The target, a DUF4145 domain-containing protein: MGQGSSKYAHASNDYELVIKCSKELEFILEHDFSATGRGLHEKISSATNLPPELARQMRYLATIRNKLIHERGFDAIPDRANFIAKFEQSAKELETIVKARRGPSGDGACIIM

The starting binder, an antibody Fv: VH: QVQLQESGPGLVKPSETLSLTCTVSGFSVSTALIHWVRQAPGKGLEWLGVIYYGGATTYNTPFTSRLTISVDTSKNQFSLKLSSVTAADTAVYYCARENDLYFDHWGQGTLVTVSS VL: EIVLTQSPDFQSVTPKEKVTITCRASQSVGVILHWYQQKPDQSPKLLIKHAKTLQSGIPSRFSGSGSGTDFTLTINSLEAEDAATYYCQQGLTLPTTFGQGTKLEIK

Predicted structure:
């Protein structure tokens, strides 16, 4: 893989990354949180009972995706490792909420507060 | 045009509850993210909390036991209540609208003085 | 929480000069760093959002730079009306936090 492939793969990886992350979060929000709307921001806004910090973390992900797609001169994720970490944490936190909603009655109930 | 306006009593006695409203127009309250920020005289900006669509709130740690933020969508009003106030709570109180993780509009602020 | 430290705390400047204000975050905020101007007895006013993007209606003499932990607000050719206190804010995580402020005065 040559130098031109590295440069192209970096740009391609960030765009592909944000698209894949957005698709995963949107699916979870739509399927498990009754979210509606055309994109990640709208789905976060319409999702039921999201913890505010989780919602804000996902809004960050949506903002970076939108800047990559729409903003001239914004061509890479400024801190790619941090972006990936926040996506993974968001998906994990959503999964935890879903499992708690399905958990046993009583003490296993979700405590998102 | 987006507008936010804080209102409430200018003077509150120690140990009582400070109660403010932020009346908004020019945007939908059902999708709004409204923050409260205060500024003691001559000091910097201190974030108090936020209310999200659906009424969920997050409060800054020092205020979690004393602060309540709420919304009345029928009146286009957000409310702040801060209980057990002391002189340290004397400040100008602002409401601000968040857009894309920044505050794009601020109210004019209202001064609350805590004094006997 | 993320601590923002501005430098300097105070600066007395001559009109037409270039002014630089820095903001350092205790941990990375990516590009989610904003600048506000506050004049006496007024509410804060957004100048720069997302580190570098000029807010609509703000004069082009204002610019922002940086990412991660180190950020700069620049005023190219200071005007008398720019005498104010300037705050940086990180919007990445709650609690959202502000720098302690930088007061600019005109000589």
């Amino acid at each position: 893989m040559g130098q031109g492939s590295s440069k192209y793969a970096h740009a391609s990886n960030d765009y592909e990354l944000v698209i894949k992350c957005s698709k995963e979060l949107e699916f979870i929000l739509e399927h498990d949180f009754s979210a509606t709307g055309r994109g990640l921001h709208e789905k976060i806004s319409s999702a039921t009972n999201l913890p505010p910090e989780l919602a804000r973390q996902m809004r960050y992900l949506a903002t970076i995706r939108n800047k990559l797609i729409h903003e001239r001169g914004f061509d890479a994720i400024p801190d790619r490792a941090n972006f990936i970490a926040k996506f993974e944490q968001s998906a994990k936190e959503l999964e935890t909420i879903v499992k708690a909603r399905r958990g046993p009655s009583g003490d296993g109930a979700c405590i998102i507060m | 045009q987006v507008q936010l306006q804080e209102s409430g009593p200018g003077l509150v006695k120690p140990s009582e509850t400070l109660s403010l409203t932020c009346t908004v127009s020019g945007f939908s309250v059902s999708t709004a993210l409204i923050h409260w920020v205060r500024q003691a005289p001559g000091k910097g900006l201190e974030w108090l909390g936020v209310i999200y669509y659906g009424g969920a709130t997050t409060y800054n740690t020092p205020f979690t036991s004393r602060l309540t933020i709420s919304v009345d969508t029928s009146k286009n009003q957000f409310s702040l209540k801060l209980s057990s106030v002391t002189a340290a709570d004397t400040a100008v109180y602002y409401c601000a609208r968040e857009n894309d993780l920044y505050f794009d509009h601020w109210g004019q602020g209202t001064l609350v003085t805590v004094s006997s | 929480e993320i601590v923002l430290t501005q430098s300097p705390d105070f600066q007395s400047v001559t009109p037409k000069e270039k002014v630089t204000i820095t903001c350092r975050a205790s941990q990375s905020v990516g590009v989610i760093l904003h600048w506000y101007q506050q004049k006496p007895d007024q509410s804060p006013k957004l100048l720069i959002k997302h580190a570098k993007t000029l807010q609509s209606g703000i004069p082009s003499r204002f610019s922002g730079s940086g990412s991660g932990t180190d950020f700069t607000l620049t005023i190219n050719s200071l005007e008398a009306e720019d005498a104010a206190t300037y705050y940086c804010q990180q919007g990445l995580t709650l609690p959202t936090t502000f720098g302690q402020g930088t007061k600019l005065e005109i000589k």

The site is mostly helical. Target R56, R59 and Y60 meet the CDR3 loops, S45 and P52 meet heavy-chain CDR2, and P78, on a target loop, meets light-chain CDR1. Numbering runs sequentially along each chain. All structures and outcomes here come from prediction rather than measurement, and real binding may differ. The starting design is our first lead.

Q: Heavy-chain E98 forms a salt bridge with target R56, light-chain V31 rests on target P78, and light-chain L92 lies against target Y60 and K86. What does heavy-chain E98D with light-chain V31I/L92E do to binding?

A: It sharply weakens predicted binding, and no reliable complex emerges. The shorter acid may miss the arginine, or the new charge may spoil nonpolar packing, but this mutant cannot separate the causes.

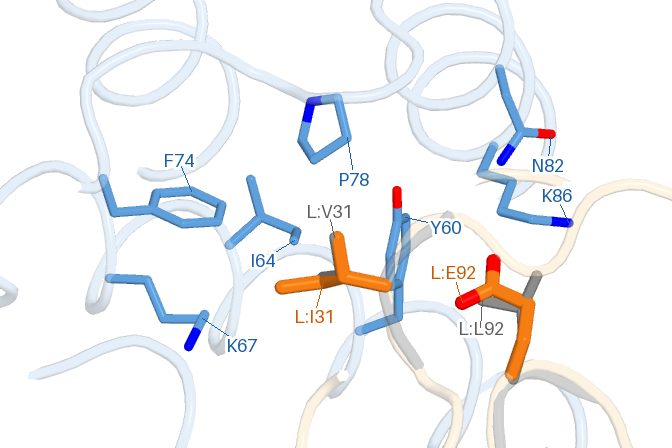
Light-chain V31I/L92E laid onto the lead's pose, with old side chains gray, new ones orange, and target residues, including Y60, P78 and K86, blue. Only one of the repeated predictions is pictured each time, with dashes for its possible hydrogen bonds; the description keeps to bonds found in a majority of the models.

Q: Light-chain K52, in CDR2, has no lasting contact with the target. Would a K52T mutant lose grip?

A: Yes, its predicted grip loosens greatly, and its placement becomes uncertain. The contacts do not explain why.

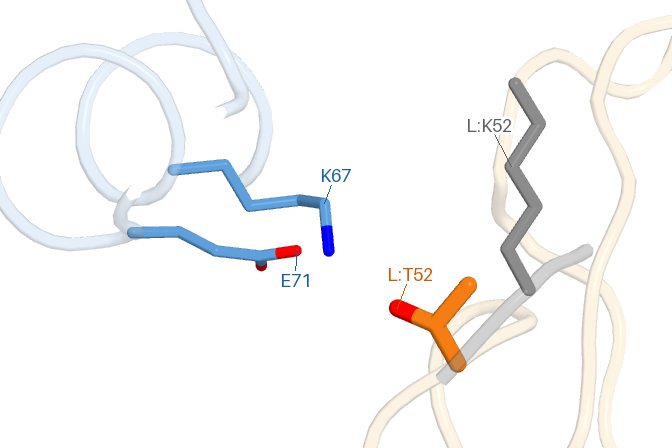
Light-chain K52T with target K67 and E71.

Q: Heavy-chain E98G removes the CDR3 side chain that pairs with target R56. Which bin does it go in: stronger binder, weaker binder or no change?

A: A much weaker binder, by prediction, with no settled pose. Glycine cannot make the salt bridge and may also slacken the loop.

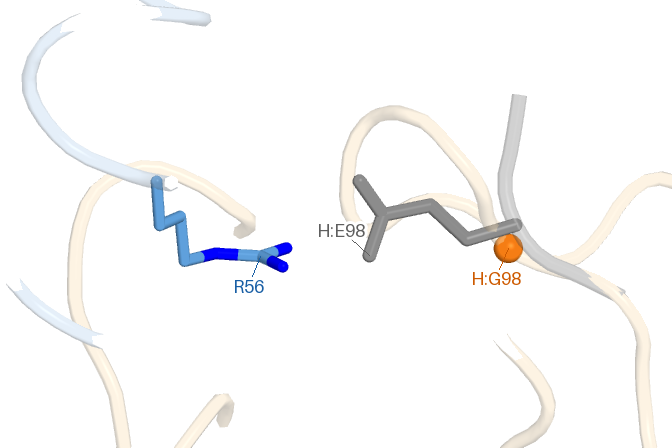
Heavy-chain E98G laid onto the lead's pose beside target R56.

Q: Heavy-chain L101 nestles against target R56, R59 and Y60. Light-chain S28 grazes target D79, and light-chain L94 leans on target R56. Does heavy-chain L101A with light-chain S28Y/L94G bind more tightly than the current lead?

A: No, it is predicted to bind far less tightly, and cannot be placed reliably. Trimming both leucines plausibly strips the packing around target R56, though no single change can be blamed.

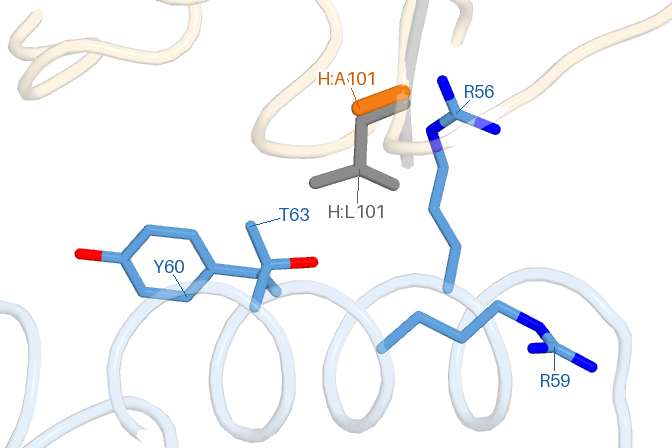
Heavy-chain L101A laid onto the lead's pose among target R56, R59, Y60 and T63.

Q: Heavy-chain H35 brushes target R56, the partner of heavy-chain E98, while light-chain S28 skims target D79. Can heavy-chain H35F/E98D with light-chain S28Y out-bind the current lead?

A: No, its computed binding falls far short, without a dependable pose. A larger ring and a shorter acid may disturb the arginine's surroundings, but the tyrosine could also contribute.

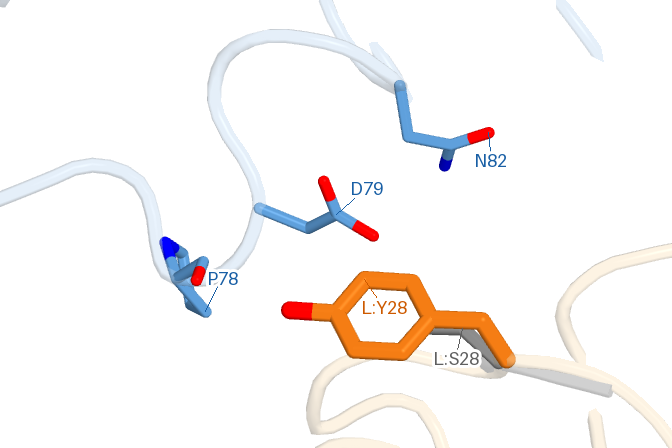
Light-chain S28Y laid onto the lead's pose near target P78, D79 and N82.

Q: Light-chain H50, in CDR2, only just reaches target T63 and K67. Would you say H50Y weakens or strengthens the grip?

A: It weakens the predicted grip severely, leaving no clear pose. Perhaps tyrosine is too large here, although such faint contacts offer little evidence.

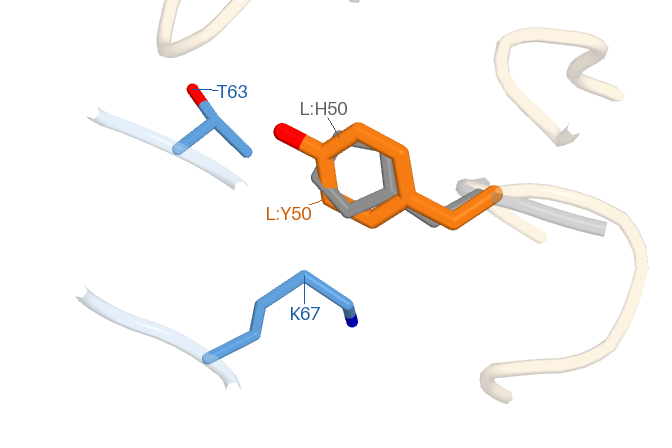
Light-chain H50Y with target T63 and K67.

Q: Heavy-chain Y52 touches target P52 and A55 and hydrogen-bonds to the proline's backbone. Heavy-chain T57 grazes that proline, and heavy-chain L101 sits against target R56, R59 and Y60. What does heavy-chain Y52H/T57V/L101H do to binding?

A: Nothing notable; predicted binding holds steady, and the lead stays. Heavy-chain H52 keeps only the proline packing, heavy-chain V57 makes no stable contact, and light-chain L92 leaves target K86. Heavy-chain H101 retains all three of leucine's partners and hydrogen-bonds to the target R56 backbone, so gains may offset losses.

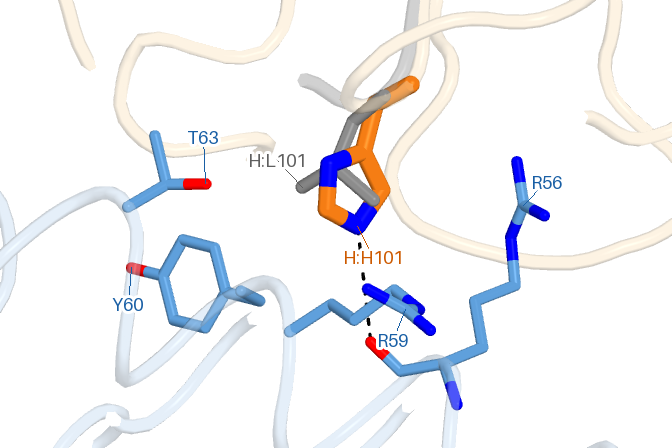
Heavy-chain L101H with target R56, R59, Y60 and T63.

Q: Heavy-chain Y53, in CDR2, rests on target S45. Would a Y53N mutant lose grip?

A: No, its expected grip is about the same, and the change is not kept. Asparagine still touches target S45 and adds a hydrogen bond to its backbone, perhaps making up for the lost ring.

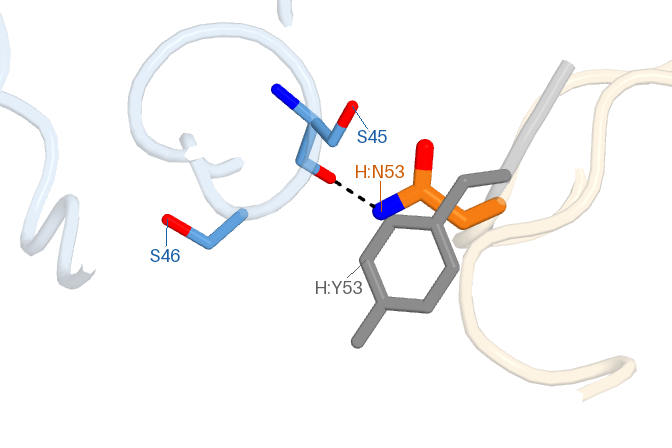
Heavy-chain Y53N with target S45 and S46.

Q: Light-chain G91, in CDR3, hydrogen-bonds through its backbone to target R56. Is G91E a stronger binder, a weaker binder or no different?

A: A weaker binder in the prediction, with an uncertain pose. An acid near arginine sounds attractive, but a side chain here may crowd the site or distort the backbone.

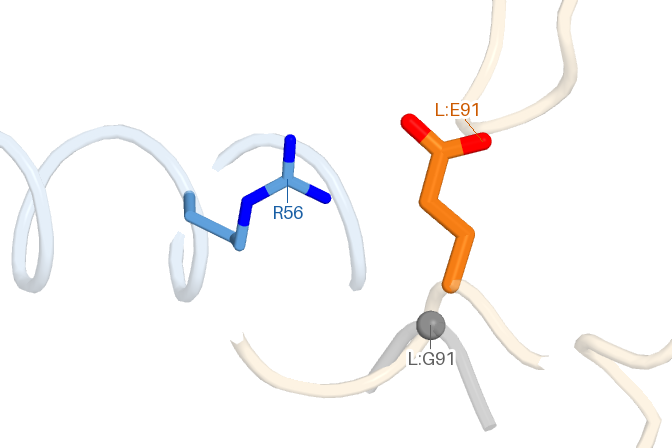
Light-chain G91E with target R56.

Q: Heavy-chain E98Q turns the acid paired with target R56 into an amide. Does it bind more tightly than the current lead?

A: No, modelled binding is far weaker, and no convincing complex forms. Glutamine has nearly the same size and shape, which suggests that the negative charge matters.

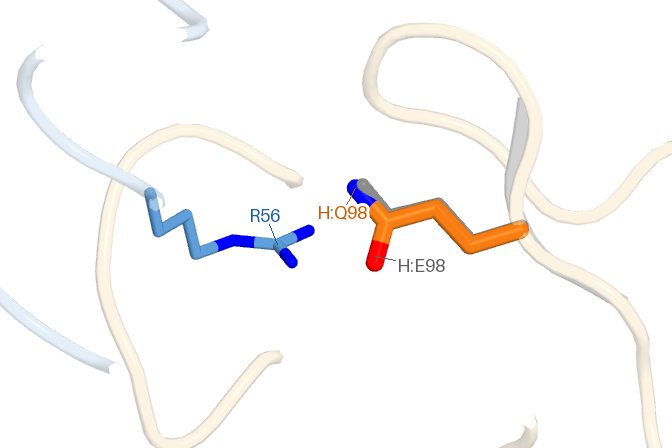
Heavy-chain E98Q laid onto the lead's pose beside target R56.

Q: Heavy-chain D100, in CDR3, makes glancing contact with target H41 and T63. Can D100E out-bind the current lead?

A: Yes, by a wide predicted margin, and it becomes the lead. Glutamate packs against target H41 and T63 and hydrogen-bonds to target N66, probably because the extra methylene supplies reach. Light-chain T53 also gains hydrogen bonds to target K67 and E71, while heavy-chain Y52 releases target P52 and light-chain L92 releases target K86.

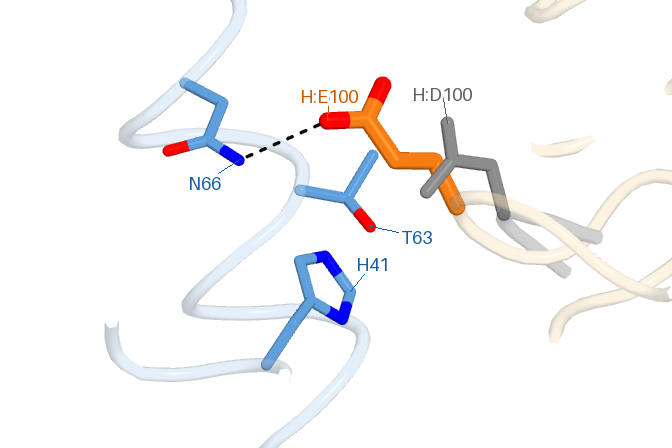
Heavy-chain D100E with target H41, T63 and N66.

Q: Light-chain G30, in CDR1, has no consistent partner on the target. Can you tell me whether G30S weakens or strengthens the grip?

A: It strengthens the predicted grip and joins heavy-chain D100E in the lead. Serine touches target Y60 and hydrogen-bonds to it, so a small polar group seems to suit the space beside this tyrosine.

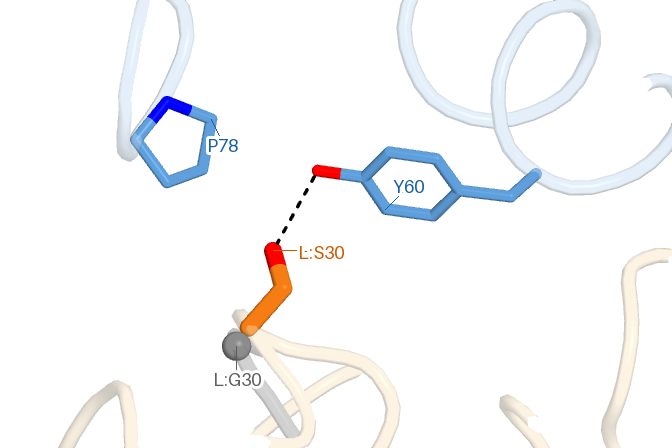
Light-chain G30S with target Y60 and P78.

Q: Heavy-chain L33 lies against target R59, and heavy-chain Y52 now only brushes target A55 and R59. Heavy-chain E100 engages target H41 and N66. What does heavy-chain L33Y/Y52D/E100D do to binding?

A: It greatly weakens predicted binding. Heavy-chain Y33 still meets target R59, but heavy-chain D52 has no steady partner and heavy-chain D100 scarcely reaches target H41 and T63. The light chain loses contacts with target T63, K67 and E71, and a new salt bridge from heavy-chain E98 to target R59 does not compensate. Undoing the helpful glutamate probably explains part of the loss.

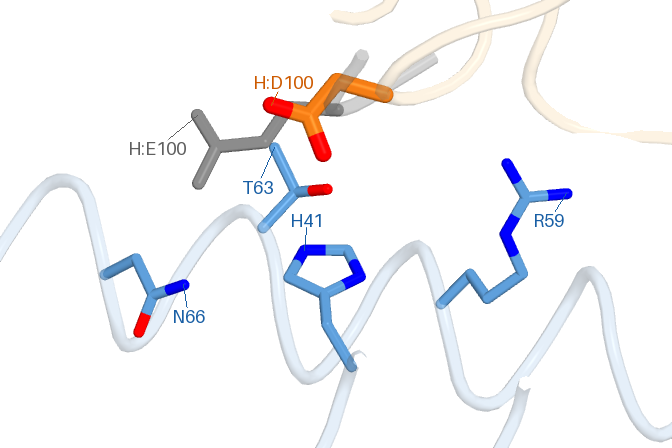
Heavy-chain E100D with target H41, R59, T63 and N66.

Q: Heavy-chain T31, in CDR1, lightly touches target S45. Would a T31V mutant lose grip?

A: Yes, its computed grip loosens a great deal. The binder shifts on the target, and valine finds no lasting contact. The lost hydroxyl may matter, but so slight a contact does not explain so large an effect.

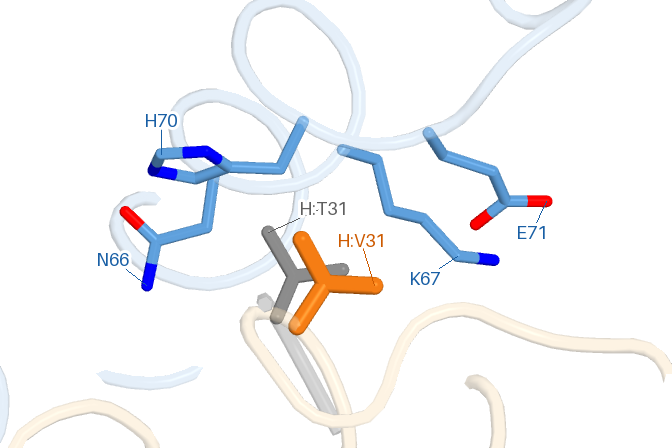
Heavy-chain T31V, with the lead laid onto the mutant's pose and target N66, K67, H70 and E71 drawn.

Q: Heavy-chain L101Q replaces the leucine lying across target R56, R59 and Y60. Stronger binder, weaker binder or no change?

A: A far weaker predicted binder. The pose moves, and glutamine keeps only target Y60. Heavy-chain L33 leaves target R59, and hydrogen bonds from heavy-chain E100 to target N66 and from light-chain H50 to target K67 disappear. Since histidine was tolerated in a combined mutant, shape may matter here more than strict hydrophobicity.

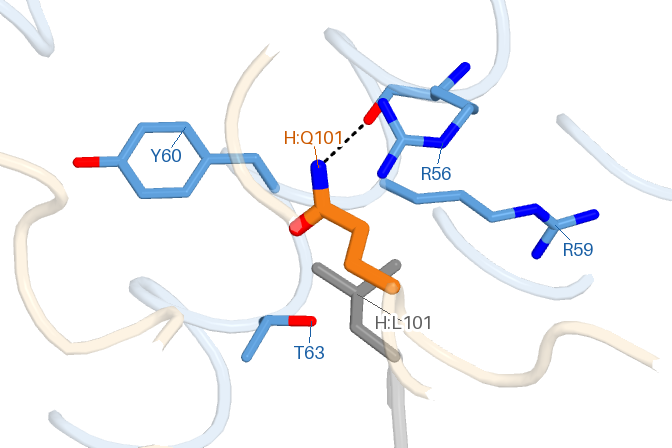
Heavy-chain L101Q with target R56, R59, Y60 and T63.

Q: Heavy-chain T31R/E98S/L101D alters, respectively, the faint contact with target S45, the salt bridge to target R56, and the packing across target R56, R59 and Y60. Does it bind more tightly than the current lead?

A: No, it is expected to bind far less tightly, and has no trustworthy pose. All three positions were sensitive to single changes, so the damage may be shared.

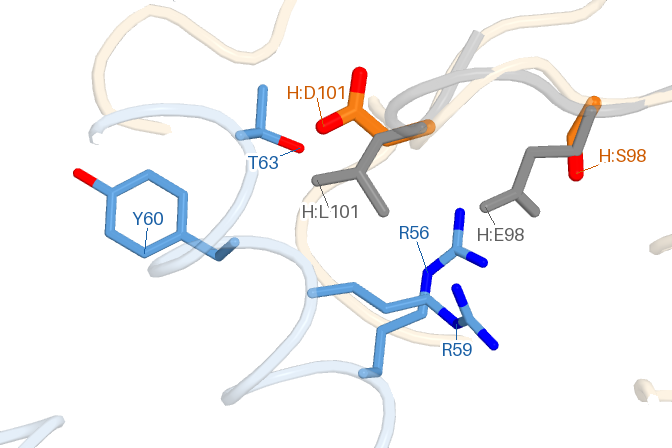
Heavy-chain E98S/L101D laid onto the lead's pose among target R56, R59, Y60 and T63.

Q: Heavy-chain L33 contacts target R59, while heavy-chain Y53 and light-chain K52 have no steady partners in the current lead. Can heavy-chain L33I/Y53K with light-chain K52T out-bind it?

A: Yes, it is predicted to, and it takes the lead. Heavy-chain K53 hydrogen-bonds to the backbone of target S45 and A47, and light-chain T52 hydrogen-bonds to target K67 and E71. Light-chain V31 moves from target P78 to K67 and F74, and light-chain I32 gains target T63. In exchange, heavy-chain I33 loses touch with target R59, and heavy-chain E100 and light-chain S30 lose their hydrogen bonds.

The new bonds on both flanks may outweigh those losses, though no change can take the credit alone. Light-chain K52T by itself did badly in the starting design, so its effect appears to depend on the surrounding sequence.

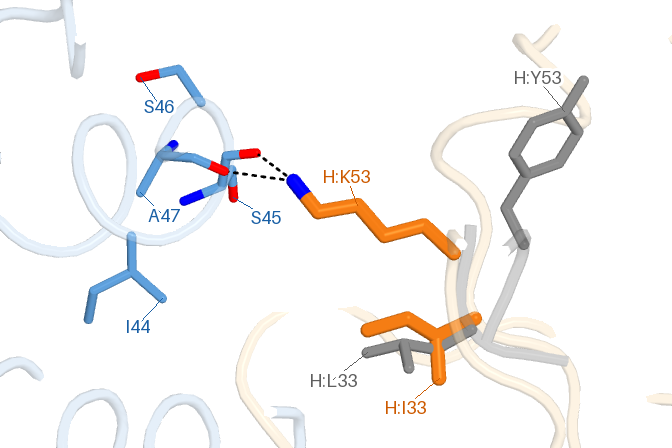
Heavy-chain L33I/Y53K, with the previous lead laid onto the mutant's pose near target I44, S45, S46 and A47.

The best design overall carries heavy-chain L33I/Y53K/D100E and light-chain G30S/K52T. It is predicted to bind far better than the start, with a confidently modelled interface.

Its sequence: VH: QVQLQESGPGLVKPSETLSLTCTVSGFSVSTAIIHWVRQAPGKGLEWLGVIYKGGATTYNTPFTSRLTISVDTSKNQFSLKLSSVTAADTAVYYCARENELYFDHWGQGTLVTVSS VL: EIVLTQSPDFQSVTPKEKVTITCRASQSVSVILHWYQQKPDQSPKLLIKHATTLQSGIPSRFSGSGSGTDFTLTINSLEAEDAATYYCQQGLTLPTTFGQGTKLEIK

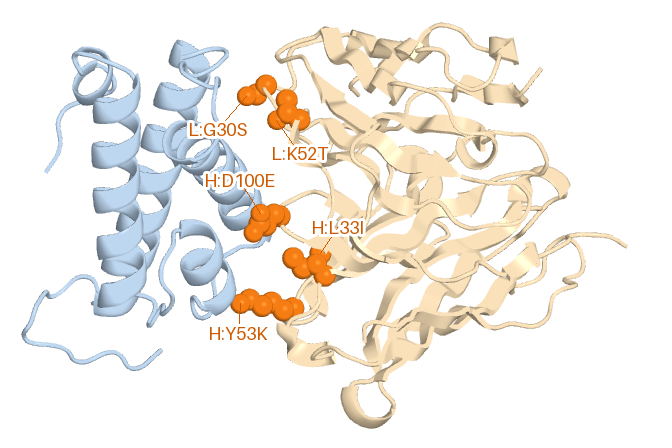
The final complex, with the target pale blue, the binder pale orange, and side chains that differ from the start as orange spheres.

So what does this target want? The predictions favor surrounding target R56 with a glutamate at heavy-chain 98, a glycine backbone at light-chain 91, and leucines at heavy-chain 101 and light-chain 94. Histidine may also serve at heavy-chain 101. Around that core, they favor glutamate's reach at heavy-chain 100 toward target H41, and serine at light-chain 30 beside target Y60, where light-chain I32 and L92 add nonpolar packing. On the flanks, they favor hydrogen bonds from heavy-chain K53 and light-chain T52, supported only as a set with heavy-chain I33.

They argue against removing the charge at heavy-chain 98, placing glutamine at heavy-chain 101, or putting glutamate at light-chain 91. They also disfavor heavy-chain T31V and light-chain H50Y, so a residue that hardly meets the target is not necessarily free to change.